# Substitutions at the interface between an antibody Fv and KpsF

Target, from arabinose 5-phosphate isomerase KpsF: MIKSIMNSGVVTIKLEDTIKKALDIMNKKKINGTPVVNDERKLVGMLVKADIYRFLMEEGHYDTCPVDWVMTKKVITAKEDESIMEVAKRIRENDIIAIPIENKENKVIGIVSVEDLISYFIEKYQD

Starting Fv: VH: QVQLVQSGAEVKKPGASVKVSCKASGYTFTDNDMHWVRQAPGQGLEWMGYIFPETGYAKYNEKFKGKATMTSDTSASTAYMELSSLRSDDTAVYYCARDARPKPTLDYWGQGTTVTVSS VL: DIVMTQSPSTLSASVGDRVTITCKASQSVLIHVAWYQQKPGKAPKLLISDAKKLQSGVPSRFSGSGSGTEFTLTISSLQPDDFATYFCQQILKVTLTFGQGTKLEIK

The predicted pose of the binder on its target:
Amino acid sequence: MIKSIMNSGVVTIKLEDTIKKALDIMNKKKINGTPVVNDERKLVGMLVKADIYRFLMEEGHYDTCPVDWVMTKKVITAKEDESIMEVAKRIRENDIIAIPIENKENKVIGIVSVEDLISYFIEKYQD
Amino acid sequence: QVQLVQSGAEVKKPGASVKVSCKASGYTFTDNDMHWVRQAPGQGLEWMGYIFPETGYAKYNEKFKGKATMTSDTSASTAYMELSSLRSDDTAVYYCARDARPKPTLDYWGQGTTVTVSS
Amino acid sequence: DIVMTQSPSTLSASVGDRVTITCKASQSVLIHVAWYQQKPGKAPKLLISDAKKLQSGVPSRFSGSGSGTEFTLTISSLQPDDFATYFCQQILKVTLTFGQGTKLEIK
């Protein structure tokens, strides 16, 4: 199950946070994307570094702008009990770099990145 | 052509509720936030909040939490705003307006729905 | 919440006049201000975004300027169709706020 390899200690952000705060978090945690949640930890968006940098390349766009302007609102997710292979295929098929993991109440309980999947498959076949 | 068509005027007594509709056409309804803005008689514009129709997530101005409830029906391309426990100072014109993403500039507006609360 | 304060509240002018409406934000909103025109009985119409970008179909006599805390809407040569109420709006903070409006009347 994907739950066994997910990062359950993911720091989340709010849509009214600044892009600068989001970048600082991603750099400190060495991650390329993070979920955007409400006060109940329900998913409202997904923010990735590539989208931030693309946004900042336009005139009048600054790292003091809110996450809400840059986040993806139609987020591709997985449930905690889905298979690792199904989640890996979903990441591949949708050209995304990370996928939030939700429980039965649609609360974000973790995240899985391409790097996490690569590490899992390396460990599985290291002999 | 983007078009937002709102339900007709309502006259209500204090304590009642009202549900205003906003039917969208000319774009993919689930791609954009739908905002609600009120204008009391002879007064300015006041932002009430938005809903993202794809997920149903609503963000409210703190002033209207508990007073307003925003919902949508994606199969009907229609947003709704319900006001509860109406008071005479809820008398206003209520507009729906589309968010122009990525920034919340309101590029298309409904014609407005007049809600009158009187005894 | 960011307070947007417009001046004047009412402006009397004649056709052909150059008019300027000012909007002041309670804290910096960078360039993130929009301007709307509203005629009686009608919904607001977006005129300008990002302080100075004219929307498609808006006459070139309208212009916007400013950044930080102070913004202006200018009509270079007033036409009869321009008598309306004008609102500024900040969009930088998630709780959107409008100025109180400036009513532009025939002198």

Residues are numbered sequentially along each chain rather than by an antibody scheme. Binder residues are labelled VH or VL, and unlabelled residues belong to the target. All structures and outcomes were computed by a structure prediction model, not measured, and real binding may differ.

The site had three main parts. Lys73 and Lys74 formed a basic patch facing VH. Trp69 and Tyr62 formed an aromatic patch, met by VL and CDR-H3, with Asp68 nearby. Leu15 and Val44 offered a hydrophobic edge beside Glu16.

## The lysine pair and its surroundings

The first step combined VH Phe52 to Asn with VH Tyr57 to Phe, and predicted affinity fell far below that of the starting design. VH Phe52 had rested against Lys73 and Lys74, and VH Tyr57 against Leu15 and Val44. The variant could not be placed reliably on the target. A small amide may cover the lysines' hydrocarbon stems less well than a ring, although the two substitutions were not separated.

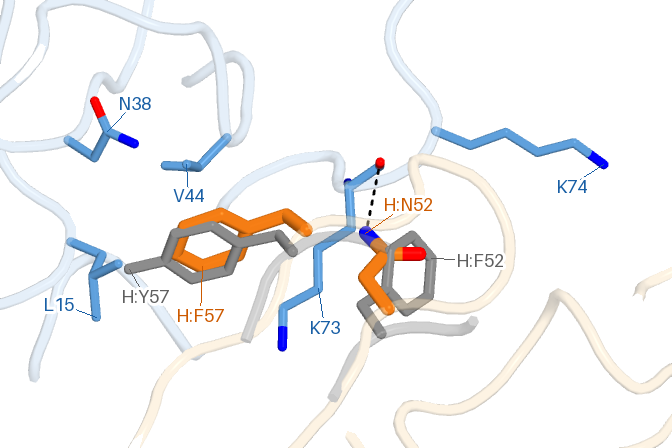
VH Tyr57 to Phe and VH Phe52 to Asn, with old side chains gray, new ones orange, and target Leu15, Val44, Lys73 and Lys74 blue. Each close-up shows one of several predicted models, with close polar atoms joined by dashes; only those that persist from model to model count as bonds in the text.

When the binder carried VH Glu54 to Arg and VL Ile31 to Leu, its modelled affinity dropped steeply from the start. VH Glu54 had lain against Lys74, whereas VL Ile31 had only grazed Gly60. No dependable complex emerged. Repulsion between arginine and the lysines was a plausible but unisolated cause.

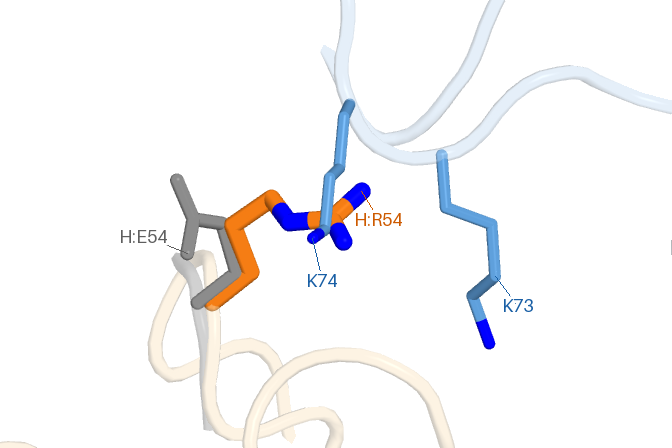
VH Glu54 to Arg beside Lys73 and Lys74, with the variant laid onto the earlier design's pose.

VH Asp31 to Gly with VL Ile91 to Val sent predicted binding far down against the starting design. The substitutions removed a carboxylate that had formed a salt bridge with Lys74 and shortened a side chain that had touched Trp69. Either loss could have mattered, and the new binding geometry was too uncertain to tell.

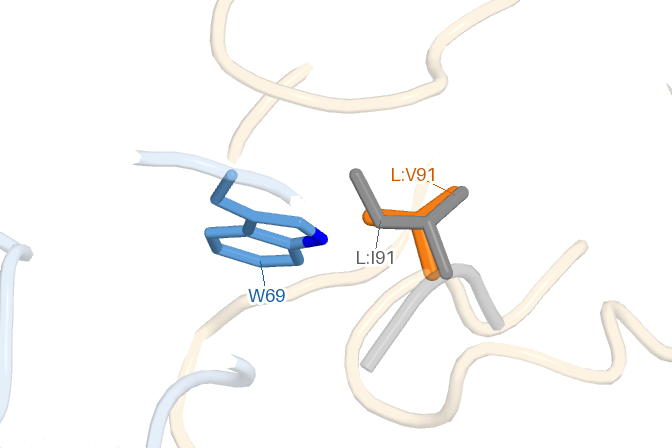
VL Ile91 to Val beside Trp69.

With VH Asp33 to Asn and VH Phe52 to Tyr, computed affinity fell sharply, leaving the start as the best design so far. VH Asp33 had bridged to Lys73 while sitting near the like charge of Asp68. Any relief of that repulsion may have been outweighed by losing the bridge, or by adding a hydroxyl to the ring against the lysines. The model gave no trustworthy arrangement in which to check this.

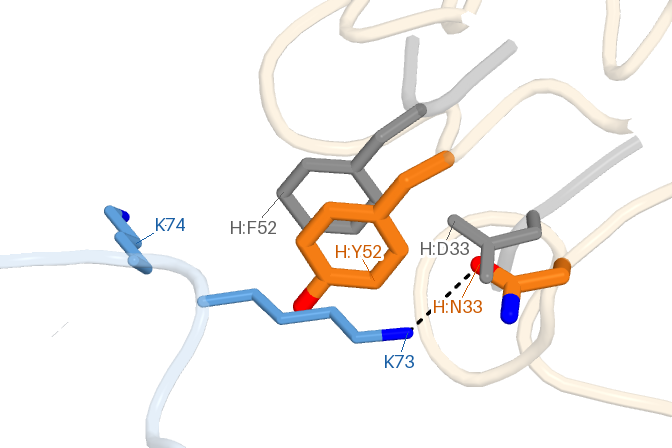
VH Phe52 to Tyr and VH Asp33 to Asn beside Lys73 and Lys74.

## The aromatic patch and the other packing surfaces

When the binder carried VL His32 to Phe alone, its predicted affinity rose. The histidine had contacted Trp69, and the phenylalanine kept that contact while also reaching Cys65. A larger, less polar ring probably suited these hydrophobic side chains better. This variant became the best design so far.

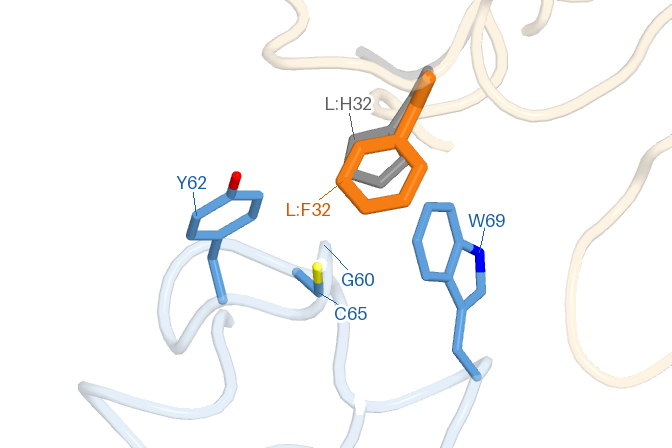
VL His32 to Phe among Gly60, Tyr62, Cys65 and Trp69.

VH Phe52 to Trp with VL Val94 to Phe brought modelled binding down against that design, and neither was kept. The tryptophan lay against Lys73 but no longer Lys74. VL Phe94 gave up the valine's contacts with Leu15 and Glu16 and merely brushed Asp68. Both larger side chains thus engaged less of the target, suggesting a poor fit in shape.

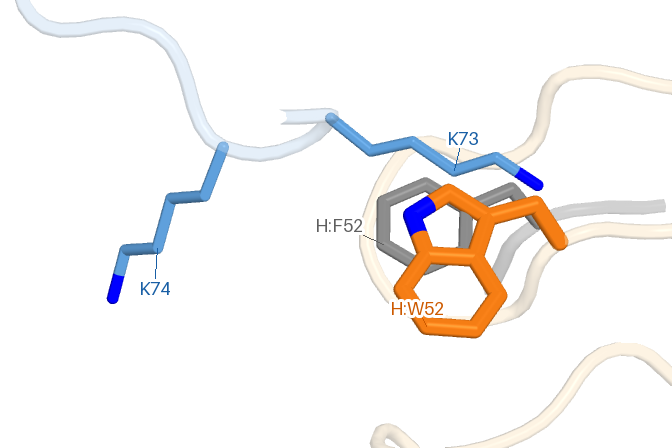
VH Phe52 to Trp beside Lys73 and Lys74.

With VH Tyr57 to Phe and VL Ile91 to Phe, expected affinity rose, and both were carried forward. VH Phe57 still covered Leu15 and Val44, a nonpolar surface with no evident need for a hydroxyl. VL Phe91 set an aromatic ring against Trp69 in place of an aliphatic chain, and VL Ile31 gained contact with Tyr62. Neither substitution could be credited alone, but the result pointed to VH Asn52 as the likelier liability in the first step.

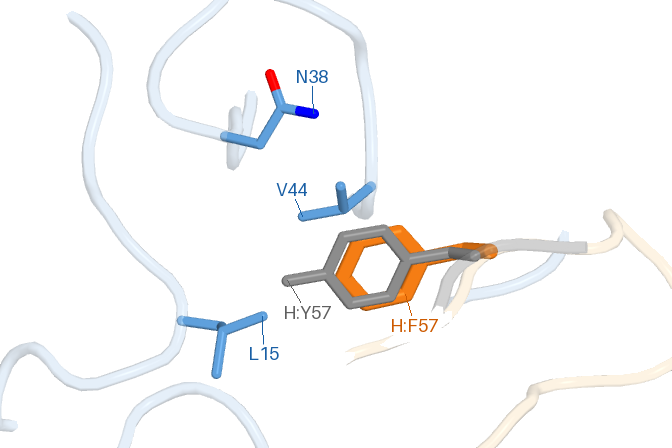
VH Tyr57 to Phe beside Leu15, Asn38 and Val44.

When the binder carried VL Phe91 to Met and VL Leu92 to Met, its computed affinity fell far below that of the best design so far. VL Phe91 had leaned on Trp69, and VL Leu92 had skimmed Thr64, Cys65, Pro66 and Trp69. The variant's position on the target was unresolved. Flexible methionines may have offered Trp69 a less well defined surface.

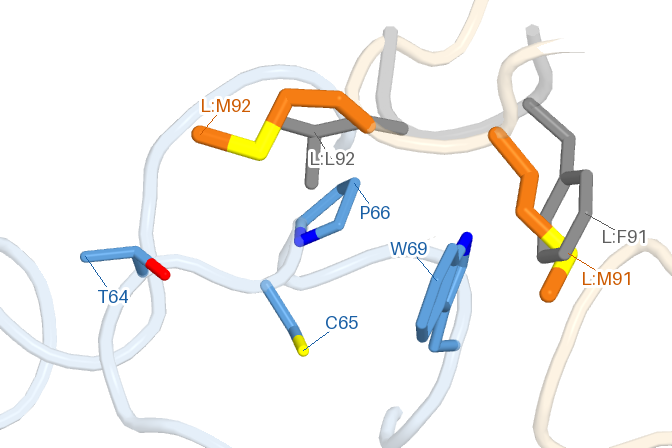
VL Leu92 to Met and VL Phe91 to Met near Thr64, Cys65, Pro66 and Trp69.

VL Leu30 to Ile left predicted binding about level with the best design so far and was not adopted at this step. Both isomers sat against Tyr62, which appeared indifferent to where the side chain branched.

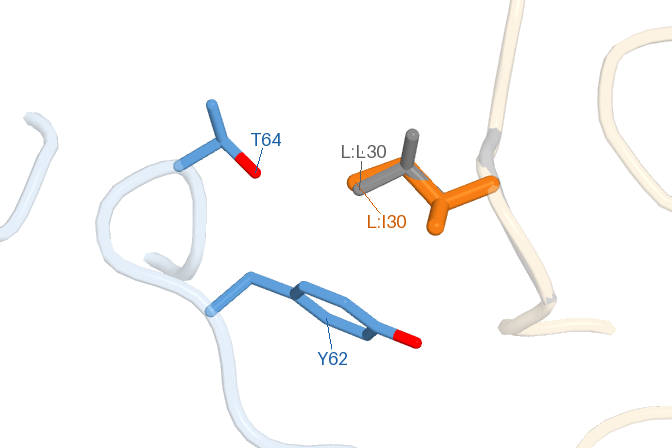
VL Leu30 to Ile beside Tyr62 and Thr64.

## Around Asp68 and the hydrophobic edge

With VH Arg101 to Pro, modelled affinity fell, so the arginine stayed. It had no persistent target contact in the best design so far, and neither did the proline. Elsewhere, however, VH Tyr50 lost a hydrogen bond to Asp68, and VL Ile31 and VL Phe32 lost contact with Tyr62. Proline restricts the backbone and may have reshaped CDR-H3 enough to disturb neighbouring loops.

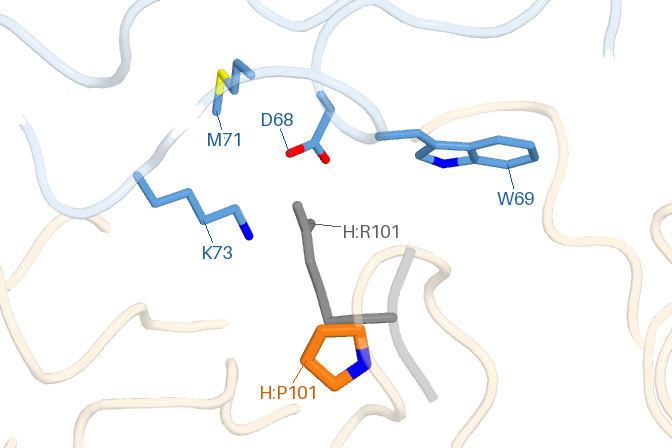
VH Arg101 to Pro near Asp68, Trp69, Met71 and Lys73.

When the binder carried VH Glu54 to Gly, VL Leu30 to Ile and VL Val94 to Met, its predicted affinity rose, and all three were retained. VH Gly54 kept little of the glutamate's contact with Lys74, but VH Thr30 gained a hydrogen bond to that lysine, perhaps because space had opened. VL Ile30 stayed against Tyr62, while VL Met94 left Leu15 and Glu16 and only grazed Asp68. The hydrogen bond from VH Tyr50 to Asp68 and the salt bridge from VH Lys59 to Glu16 also disappeared, so the contacts did not readily explain the gain.

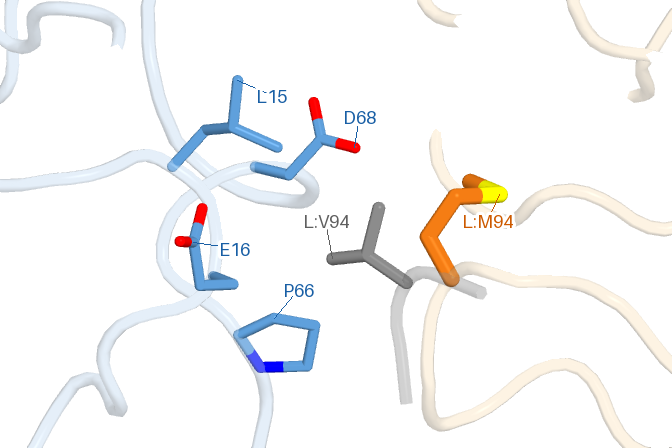
VL Val94 to Met among Leu15, Glu16, Pro66 and Asp68.

VH Asp107 to Val with VL Leu96 to Tyr moved computed binding up against that design, and both were carried forward. VH position 107 made no lasting target contact before or after. VL Tyr96 lightly touched Asp68 and Trp69, which the leucine had not steadily reached. VH Tyr50 regained its hydrogen bond to Asp68, and VL Met94 settled against Leu15. The benefit may therefore have been largely indirect, and could have come from either substitution.

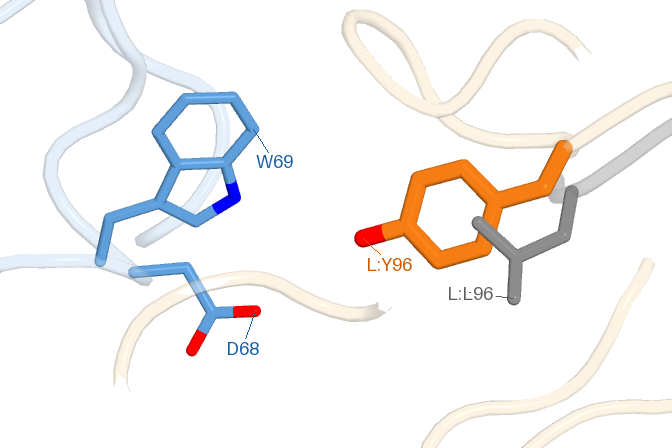
VL Leu96 to Tyr beside Asp68 and Trp69.

## The CDR-H2 and CDR-L3 contacts

With VH Phe52 to Asp and VH Lys59 to His, expected affinity fell far below that of the best design so far. The aspartate scarcely reached Lys73, whereas the ring had covered both lysines. VH Lys59, by then bridged to Glu16 again, gave way to a histidine against Leu15. VH Phe57 and VL Met94 both lost Leu15, the former gaining Lys42, and VH Arg101 came against the like-charged Lys73. Complementary charge at VH position 52 apparently did not compensate for the lost packing and salt bridge.

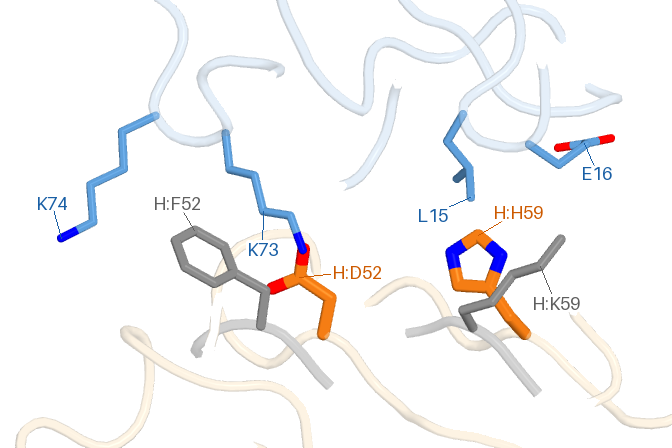
VH Phe52 to Asp and VH Lys59 to His with Leu15, Glu16, Lys73 and Lys74.

When the binder carried VL Phe91 to Tyr, its predicted affinity held roughly steady, and the phenylalanine was kept. Either ring rested on Trp69, and the hydroxyl seemed to add little.

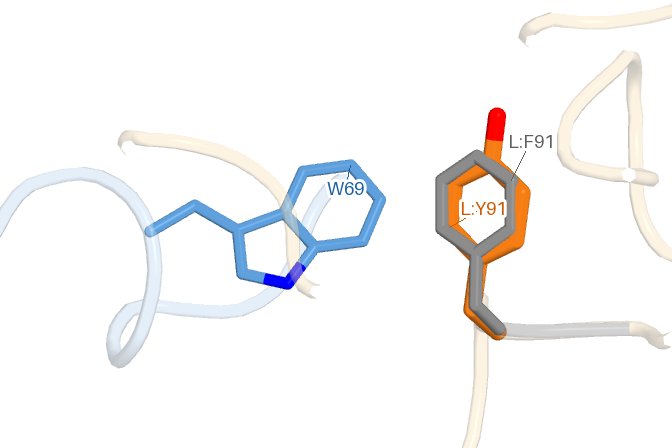
VL Phe91 to Tyr beside Trp69.

## The interface as a whole

The best design overall carried VH Glu54 to Gly, VH Tyr57 to Phe and VH Asp107 to Val, together with VL Leu30 to Ile, VL His32 to Phe, VL Ile91 to Phe, VL Val94 to Met and VL Leu96 to Tyr. It was predicted to bind far better than the start, and its interface was modelled with confidence.

Final Fv: VH: QVQLVQSGAEVKKPGASVKVSCKASGYTFTDNDMHWVRQAPGQGLEWMGYIFPGTGFAKYNEKFKGKATMTSDTSASTAYMELSSLRSDDTAVYYCARDARPKPTLVYWGQGTTVTVSS VL: DIVMTQSPSTLSASVGDRVTITCKASQSVIIFVAWYQQKPGKAPKLLISDAKKLQSGVPSRFSGSGSGTEFTLTISSLQPDDFATYFCQQFLKMTYTFGQGTKLEIK

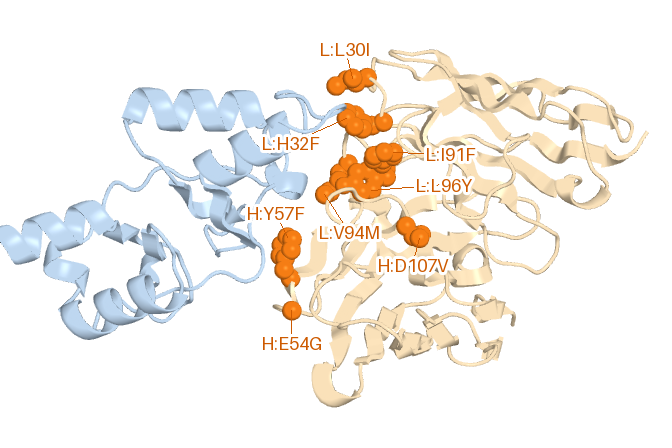
The final complex, with the target pale blue, the binder pale orange, and side chains that differ from the start as orange spheres.

The predictions favored a hydrophobic, ring-rich surface around Trp69 and Tyr62. It comprised Phe at VL 32, the only gain isolated to one substitution, Phe or Tyr at VL 91, Leu or Ile at VL 30, and VL Ile31. VH Pro102, VH Lys103 and VH Pro104 also lined Trp69, with that lysine hydrogen bonding to His61. At the hydrophobic edge, VH Phe57 and VL Met94 supplied nonpolar contact, while VH Lys59 paired with Glu16 and VH Tyr50 with Asp68.

At Lys73 and Lys74, the favored arrangement combined salt bridges from VH Asp31 and VH Asp33, a hydrogen bond from VH Thr30, and the ring of VH Phe52. Every variant that replaced this ring fared worse, although each carried a second substitution. With the same caveat, the predictions argued against neutralizing those aspartates, or placing Arg at VH 54, Phe at VL 94, or Val or Met at VL 91. Proline at VH 101 was unfavorable on its own, suggesting that positions without steady target contact still helped shape the interface.